Side-chain substitutions in a minibinder against a histidine kinase

The target is a histidine kinase from Roseobacteraceae, or possibly one domain of it.

Target sequence: MTKVLICEDEALVALDLQMILEDAGFDVVGSYPSVSKAMSALALMKPDLAVLDVRLADGEVFPVADQLKEMGVGIIFHSGHLVKGDITNTFPDAECCMKPVAPGTLIGALKRLQTLDPALPG

Starting binder sequence: PSREEVFREILRRFYKWLRRQKEGDKEALIRLIAGMVKEFGVSDEDMEQIARLFYLQMAIHFGEVVSERDVQEVIEEVRSRL

Predicted starting complex, target first:
Amino acid sequence: MTKVLICEDEALVALDLQMILEDAGFDVVGSYPSVSKAMSALALMKPDLAVLDVRLADGEVFPVADQLKEMGVGIIFHSGHLVKGDITNTFPDAECCMKPVAPGTLIGALKRLQTLDPALPG
Amino acid sequence: PSREEVFREILRRFYKWLRRQKEGDKEALIRLIAGMVKEFGVSDEDMEQIARLFYLQMAIHFGEVVSERDVQEVIEEVRSRL
């Protein structure tokens, strides 16, 4: 079962994302409201994919995204504002979705990332 | 139950209800939310977040574009039924 990590500081939105993913057959291995907690988790485990809010309780998610990219983890950014150009330049393989995300849109993005991961290097 | 356990149950009920809908029935959604908020004793702040998320998710589900005014109207309608 594909392992997904969530970074989102709003509890209702985090649970919405988790339930959408679990219903689609993904294994949500953790949901973290802060950069510090997410980085601590990544020291102990590697997810297959990650869904990241750009802004967390203790800052922007980019240190987490940098670590995930280095680990070869597929990234979806889940943002409430338009920073796609900036994110696209730094994370060209990442998917971007606006908040709130339609379940089909989120699942489609995850499946595109899965196809790249198994069929292509890294 | 914890706040997270309440949110999880409310989300489960919303998506079960949404799967049965043929169209974006705003009045039915307002009744659903108000009923759950009363049942679980949800705070006004959490009620606002629930109403906003569910209305936007219903709108997305049916391919509808809604304004911030529409969202605020749903919130006030839920509040009026508490």
């Amino acid at each position: 079962m594909t392992k997904v990590l969530i970074c989102e500081d709003e509890a209702l939105v985090a649970l919405d994302l988790q339930m959408i993913l679990e219903d689609a057959g993904f294994d949500v291995v953790g949901s973290y409201p802060s950069v510090s907690k997410a980085m601590s988790a990544l020291a102990l485990m590697k997810p297959d994919l990650a869904v990241l809010d750009v802004r967390l309780a203790d800052g922007e998610v980019f240190p987490v995204a940098d670590q995930l990219k280095e680990m070869g983890v597929g990234i979806i950014f889940h943002s409430g504002h338009l920073v796609k150009g900036d994110i696209t330049n730094t994370f060209p393989d990442a998917e971007c979705c606006m908040k709130p995300v339609a379940p089909g849109t989120l699942i489609g993005a995850l499946k595109r990332l899965q196809t790249l991961d198994p069929a292509l290097p890294g | 139950p914890s706040r997270e356990e309440v949110f999880r149950e409310i989300l489960r009920r919303f998506y079960k209800w949404l799967r049965r809908q043929k169209e974006g029935d705003k009045e039915a959604l307002i009744r659903l939310i108000a009923g759950m908020v009363k049942e679980f004793g949800v705070s006004d702040e959490d009620m606002e977040q629930i109403a906003r998320l569910f209305y936007l998710q219903m709108a997305i589900h049916f391919g509808e574009v809604v304004s911030e005014r529409d969202v605020q109207e749903v919130i006030e309608e839920v509040r009026s039924r508490l």

All structures and outcomes described here come from computation, and none has been measured in an experiment.

The first variant, Arg3His/Glu4Pro, is a poorer predicted binder than its parent, the starting design. Both positions lie in the binder's first helix. Arg3 only grazes target Ala11, and histidine makes no lasting contact in its place. Glu4 rests against target Leu15, which proline hardly reaches. Proline also lacks a backbone amide hydrogen and can disturb a helix, although it is often tolerated this close to the start of one. The thinner coverage of the target may explain the loss, but the two substitutions cannot be judged separately.

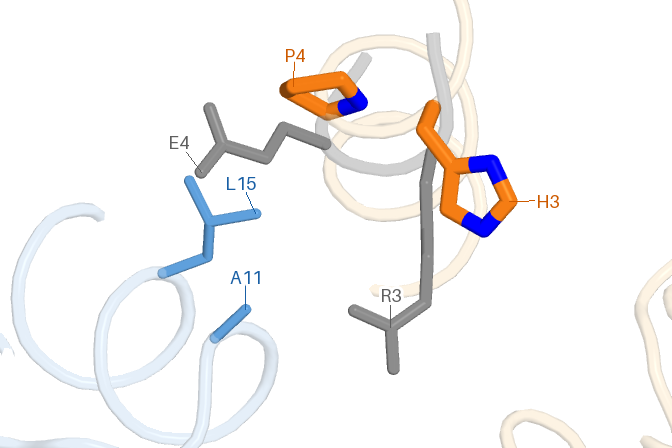
Arg3His/Glu4Pro beside target Ala11 and Leu15, with old side chains in gray, new ones in orange and target residues in blue. Here and below, any dashes link polar atoms that lie close in one sampled model; only those that persist from model to model count as bonds in the text.

Arg8Met/Tyr15Lys, also in the first helix, is predicted to impair binding severely. In the parent, binder Arg8 lies against target Met19 and forms a salt bridge with target Glu22, while binder Tyr15 contacts target Asp16 and hydrogen bonds to it. The variant cannot be placed reliably on the target, so its contacts are unknown. Methionine cannot form a salt bridge, and lysine, though opposite in charge to aspartate, is a flexible replacement for a rigid ring. Either change could be responsible.

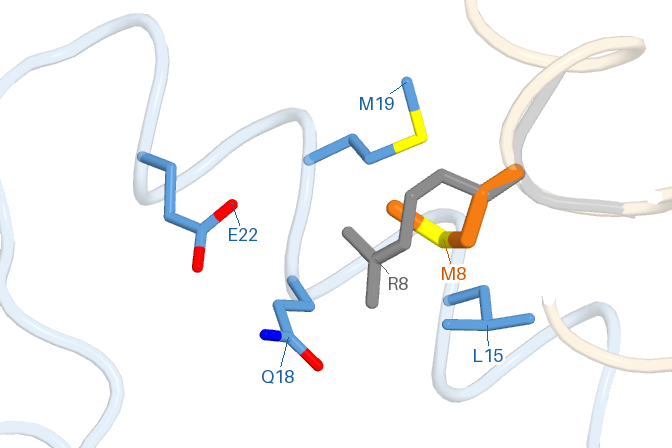
Arg8Met, laid onto the parent's pose, with target Leu15, Gln18, Met19 and Glu22.

Leu11Glu/Leu53Ile is computed to be strongly unfavorable. Binder Leu11, in the first helix, sits among target Leu12, Leu15, Asp16 and Met19, and binder Leu53, in the third helix, meets target Leu12 and Asp16. No dependable model of the new complex emerges. Glutamate at position 11 would bring a negative charge into largely nonpolar surroundings and close to the acidic Asp16, which is a plausible cost. The change in shape at position 53 may contribute as well.

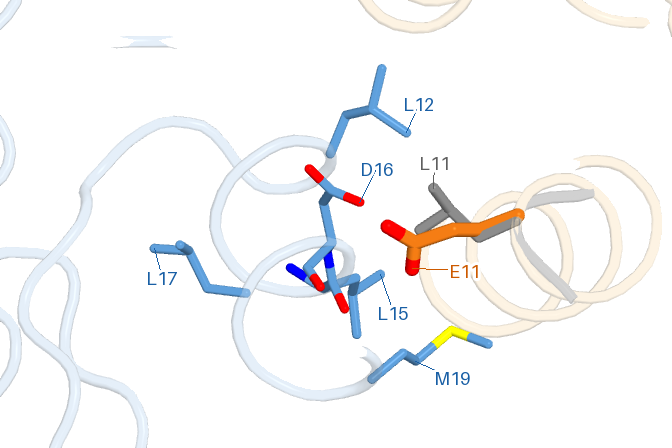
Leu11Glu, laid onto the parent's pose, with target Leu12, Leu15, Asp16, Leu17 and Met19.

The single substitution Leu11His gives a poorer predicted binder. Histidine keeps contact with target Asp16 and Met19 and adds a hydrogen bond to Asp16, but it gives up the contacts that leucine makes with target Leu12 and Leu15. Binder Leu53 also loses touch with target Leu12. The likely lesson is that a new hydrogen bond need not repay lost hydrophobic packing, since polar groups must shed water to form it.

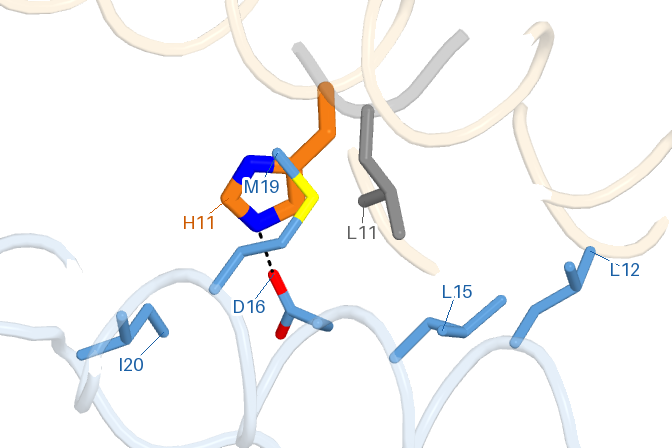
Leu11His with target Leu12, Leu15, Asp16, Met19 and Ile20.

Ala34Val/Leu56Glu is predicted to improve binding and becomes the parent. Position 34, in the binder's second helix, has no persistent contact with the target as either alanine or valine. Position 56, in the third helix, lies against target Pro100 as both leucine and glutamate, and binder Gln57 next door loses its hydrogen bond to target Asp16. These contacts do not explain the gain. Glutamate may suit a partly exposed site, with its methylene groups on the proline and its charge in water, or valine may act through the binder's own fold.

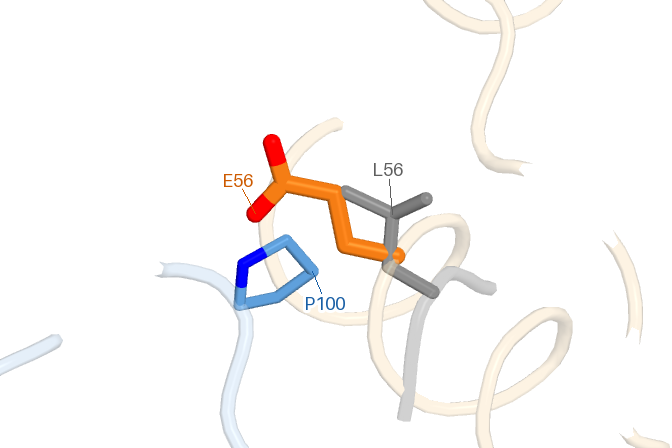
Leu56Glu with target Pro100.

With Glu4Val/Ile50Tyr, the design is a much poorer predicted binder. In the parent, binder Glu4 touches target Leu15, and binder Ile50, in the third helix, touches target Leu12. The variant has no well-defined position on the target. Tyrosine is considerably larger than isoleucine and may not fit beside Leu12, while valine is shorter than glutamate and less favorable in a helix. Both keep some nonpolar surface, so that property alone appears insufficient.

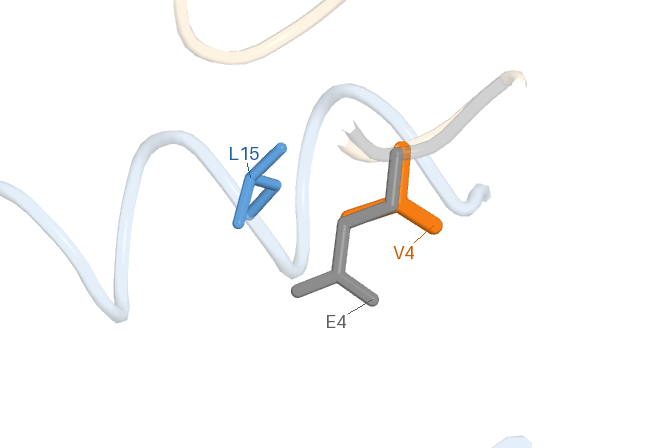
Glu4Val, laid onto the parent's pose, with target Leu15.

Leu11Glu/Tyr15Leu is computed to be highly unfavorable. The pair replaces the binder leucine that nestles among target Leu12, Leu15, Asp16 and Met19, and removes the tyrosine hydroxyl that bonds to Asp16. The way this variant would sit on the target is unresolved. Glutamate at position 11 has now accompanied a large predicted loss with two different partners, which fits a preference for a nonpolar residue there, though neither variant isolates it.

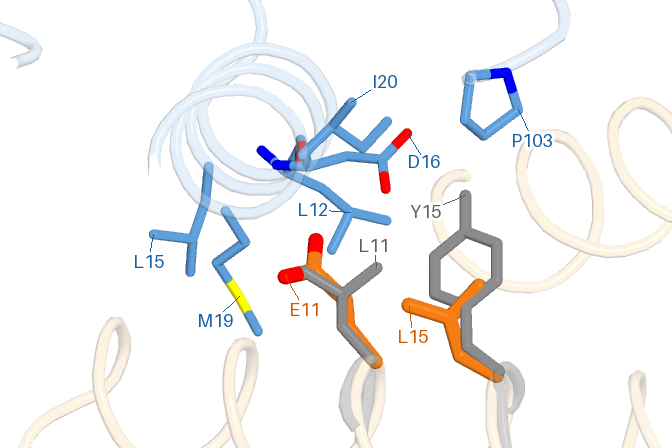
Leu11Glu/Tyr15Leu, laid onto the parent's pose, with target Leu12, Leu15, Asp16, Met19, Ile20 and Pro103.

Phe7Ser/Gln57Ser is predicted to impair binding greatly. Binder Phe7, in the first helix, covers target Leu12 and Leu15, and binder Gln57 hydrogen bonds to the backbone of target Val101. The modelling yields no trustworthy complex for the variant. Serine offers almost none of the nonpolar surface of phenylalanine and is probably too short to reach the backbone as glutamine does. The variant may therefore weaken the hold on a target helix and a target loop at once.

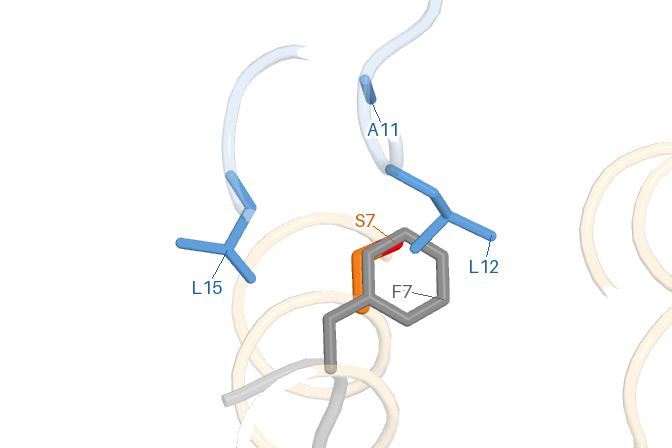
Phe7Ser with target Ala11, Leu12 and Leu15.

Ile60Leu, in the third helix, makes a better predicted binder and is carried forward. Both residues lie against the target loop at Pro100, Val101 and Ala102, so a change of partners does not account for the result. The two side chains are isomers: isoleucine branches at the beta carbon, next to the backbone, and leucine one carbon farther out. Leucine may fit the loop more closely, and it is also generally better suited to a helix.

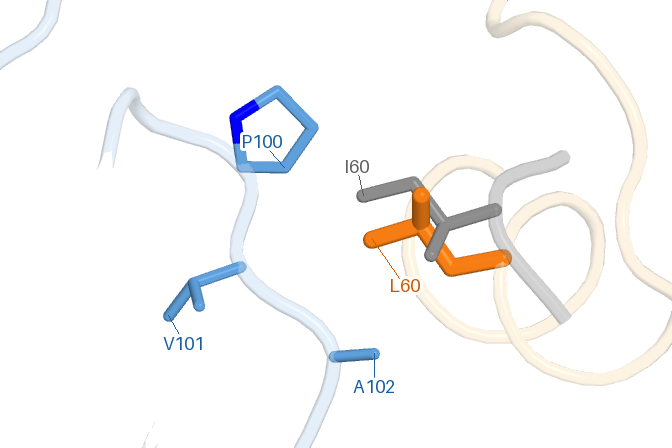
Ile60Leu with target Pro100, Val101 and Ala102.

Glu56Ile is computed to be unfavorable. Isoleucine preserves the contact with target Pro100, and binder Gln57 recovers its hydrogen bond to target Asp16. However, binder Leu60, one helical turn away, loses its contacts with target Pro100 and Val101. A beta-branched side chain at position 56 may shift how the helix meets the loop, at a cost that the recovered bond does not cover. A substitution can keep its own contact and still disturb a neighbor's.

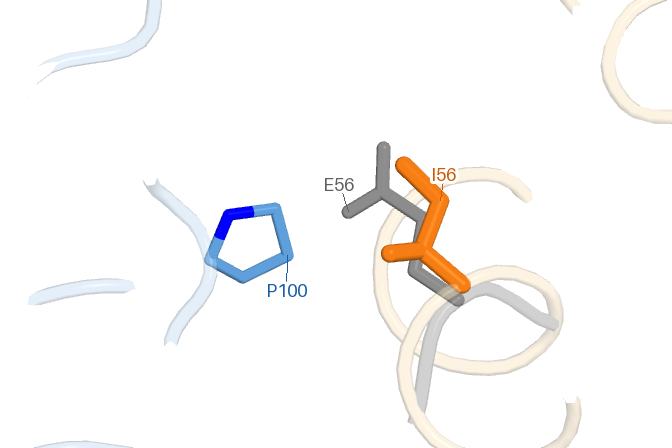
Glu56Ile with target Pro100.

The variant Gln49Ile/Val66Ala is a far poorer predicted binder. Binder Gln49, in the third helix, only brushes target Leu12, whereas isoleucine settles against both Leu12 and target Glu10. Val66, in a binder loop, lightly touches target Pro100, and alanine no longer does. Elsewhere, binder Arg8 gains a salt bridge with target Glu22, and binder Phe7 loses contact with target Ala11. The contacts give no clear reason for so large a loss. Placing a nonpolar group against the charged Glu10 may be costly, as may shortening residue 66.

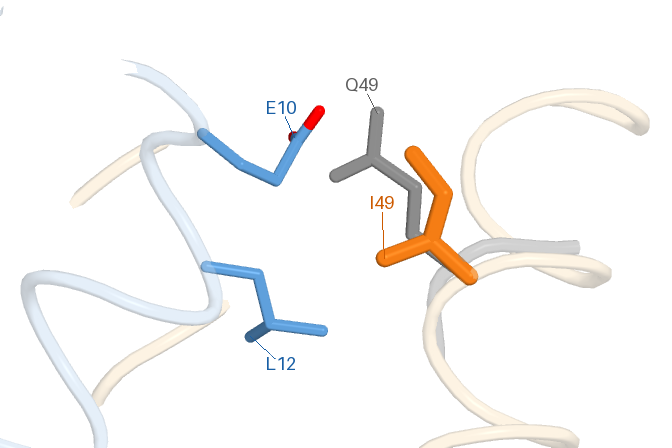
Gln49Ile with target Glu10 and Leu12.

On its own, Leu53Ile is predicted to impair binding sharply. Binder Leu53 contacts target Leu12 and Asp16, while isoleucine keeps Leu12 but exchanges Asp16 for target Val13. Binder Gln49 gains a hydrogen bond to target Glu10 and closer contact with Leu12, without rescuing the variant. Position 53 seems to require the particular shape of leucine. This substitution could also have been enough to cause the earlier loss with Leu11Glu/Leu53Ile, which shows why blame within a pair should be assigned cautiously.

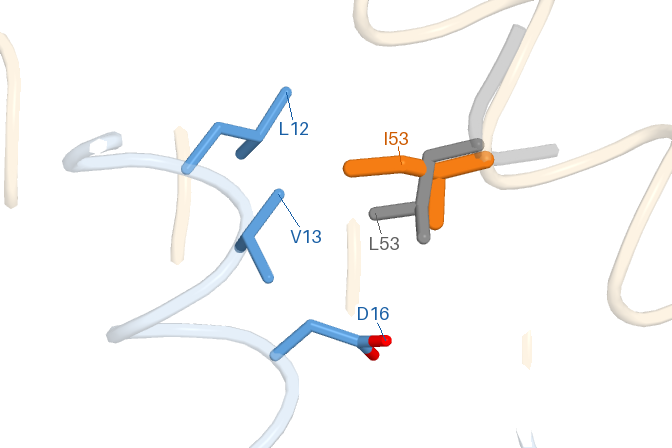
Leu53Ile with target Leu12, Val13 and Asp16.

Arg12Phe, in the binder's first helix, is computed to be very unfavorable. Arg12 makes only marginal contact with target Met19, yet the variant has no convincing placement on the target. That faint contact does not explain the result. A rigid ring might crowd the edge of the interface, or the arginine's charge might help near a target surface bearing Asp16 and Glu22.

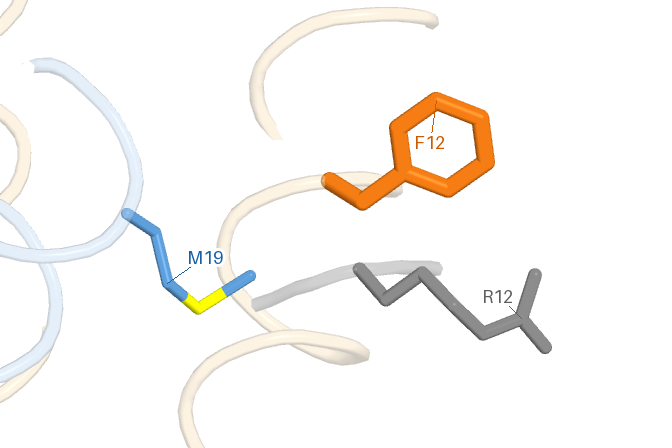
Arg12Phe, laid onto the parent's pose, with target Met19.

Ile50Phe/Leu53Met yields a much poorer predicted binder. Binder Phe50 still touches target Leu12, and binder Met53 keeps the contacts with target Leu12 and Asp16 while extending to Val13. Binder Phe7 loses contact with target Ala11. The bulkier ring and longer methionine may push the binder away from its best fit. Both aromatic replacements of Ile50, and both replacements of Leu53, occur in variants with large predicted losses, suggesting little tolerance for new shapes around target Leu12.

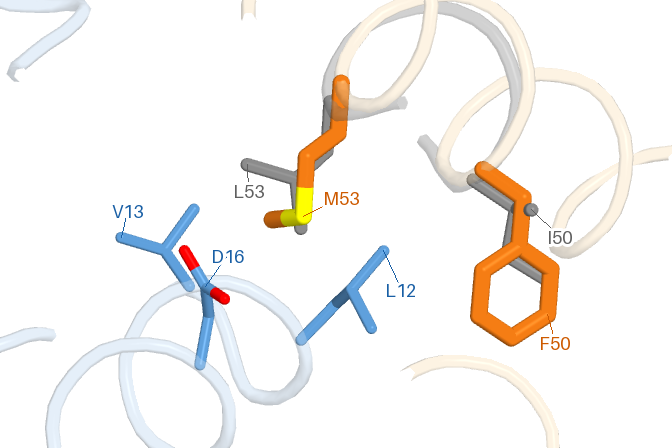
Ile50Phe/Leu53Met with target Leu12, Val13 and Asp16.

Gln49Lys/Gln57Arg is computed to be favorable and becomes the new parent. Where binder Gln49 just skims target Leu12, lysine lies along target Glu10 and forms a salt bridge with it. Arginine at position 57 retains the hydrogen bond to the backbone of target Val101 and adds a salt bridge with target Asp16. Binder Tyr15 packs less closely on Asp16 but still hydrogen bonds to it. Charge complementarity is the likely explanation: long, positive side chains reach the target's acids while the binder's hydrophobic residues are retained. How the gain divides between the two is unknown.

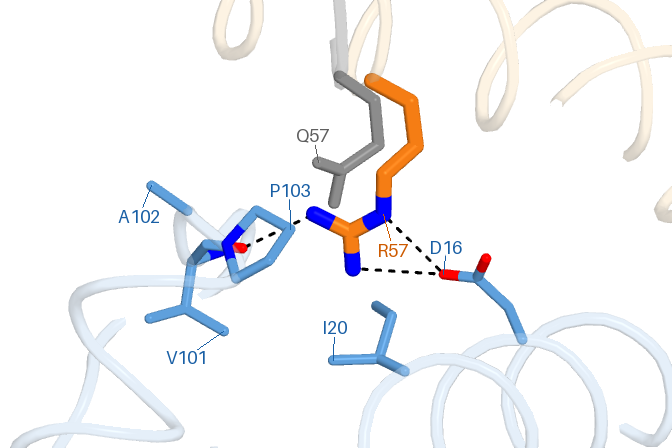
Gln57Arg with target Asp16, Ile20, Val101, Ala102 and Pro103.

Glu56Leu/Leu60Phe is predicted to impair binding. Binder residue 56 contacts target Pro100 before and after. Phenylalanine at position 60 keeps leucine's contacts with target Pro100, Val101 and Ala102 and also reaches Pro103, but binder Val66 loses its contact with Pro100. The larger ring may displace its neighbors, or the loss of glutamate may matter, as the result for Glu56Ile suggests. Touching more of the target does not by itself make a better design.

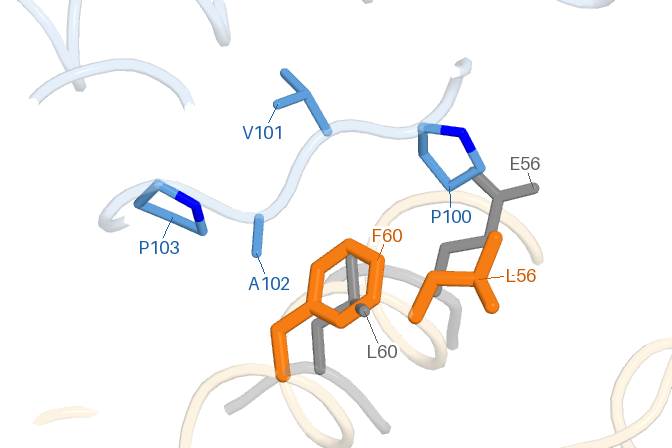
Glu56Leu/Leu60Phe with target Pro100, Val101, Ala102 and Pro103.

The best design overall carries Ala34Val/Gln49Lys/Leu56Glu/Gln57Arg/Ile60Leu. It is a far better predicted binder than the starting design, and its interface is modelled with confidence.

Final binder sequence: PSREEVFREILRRFYKWLRRQKEGDKEALIRLIVGMVKEFGVSDEDMEKIARLFYERMALHFGEVVSERDVQEVIEEVRSRL

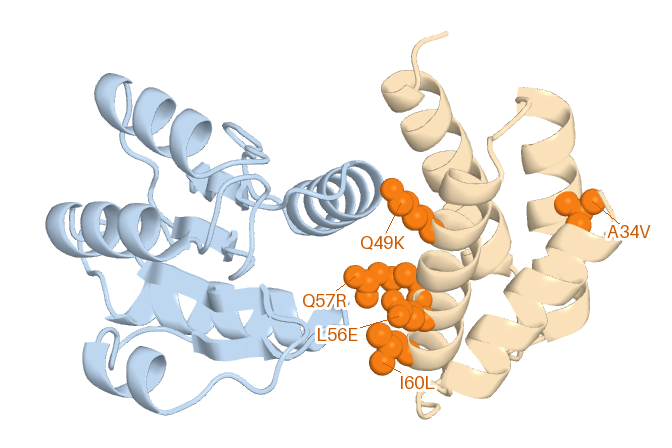
The final complex, with the target in pale blue, the binder in pale orange and the side chains that differ from the start as orange spheres.

Against this target, the predictions favor a closely fitted nonpolar center formed by the binder's first and third helices. Binder Phe7 and Leu11 cover the target helix around Leu12 and Leu15, with Leu11 extending to Met19, while binder Ile50 and Leu53 meet Leu12. On the target loop from Pro100 to Ala102, leucine is preferred to isoleucine at binder position 60, flanked by Glu56 and Val66.

Around this center, the predictions favor partners for the target's acids: binder Lys49 for Glu10, and binder Tyr15 and Arg57 for Asp16, with Arg57 also bonding to the backbone of Val101. They argue against polar residues at binder position 11, isoleucine at 53 or 56, and phenylalanine at 12. On the weaker evidence of paired substitutions, they also discourage aromatic rings at 50 and 60, shrinking Phe7 or residue 57, and replacing Tyr15. Added hydrogen bonds or wider contact tend not to help when the existing packing is disturbed.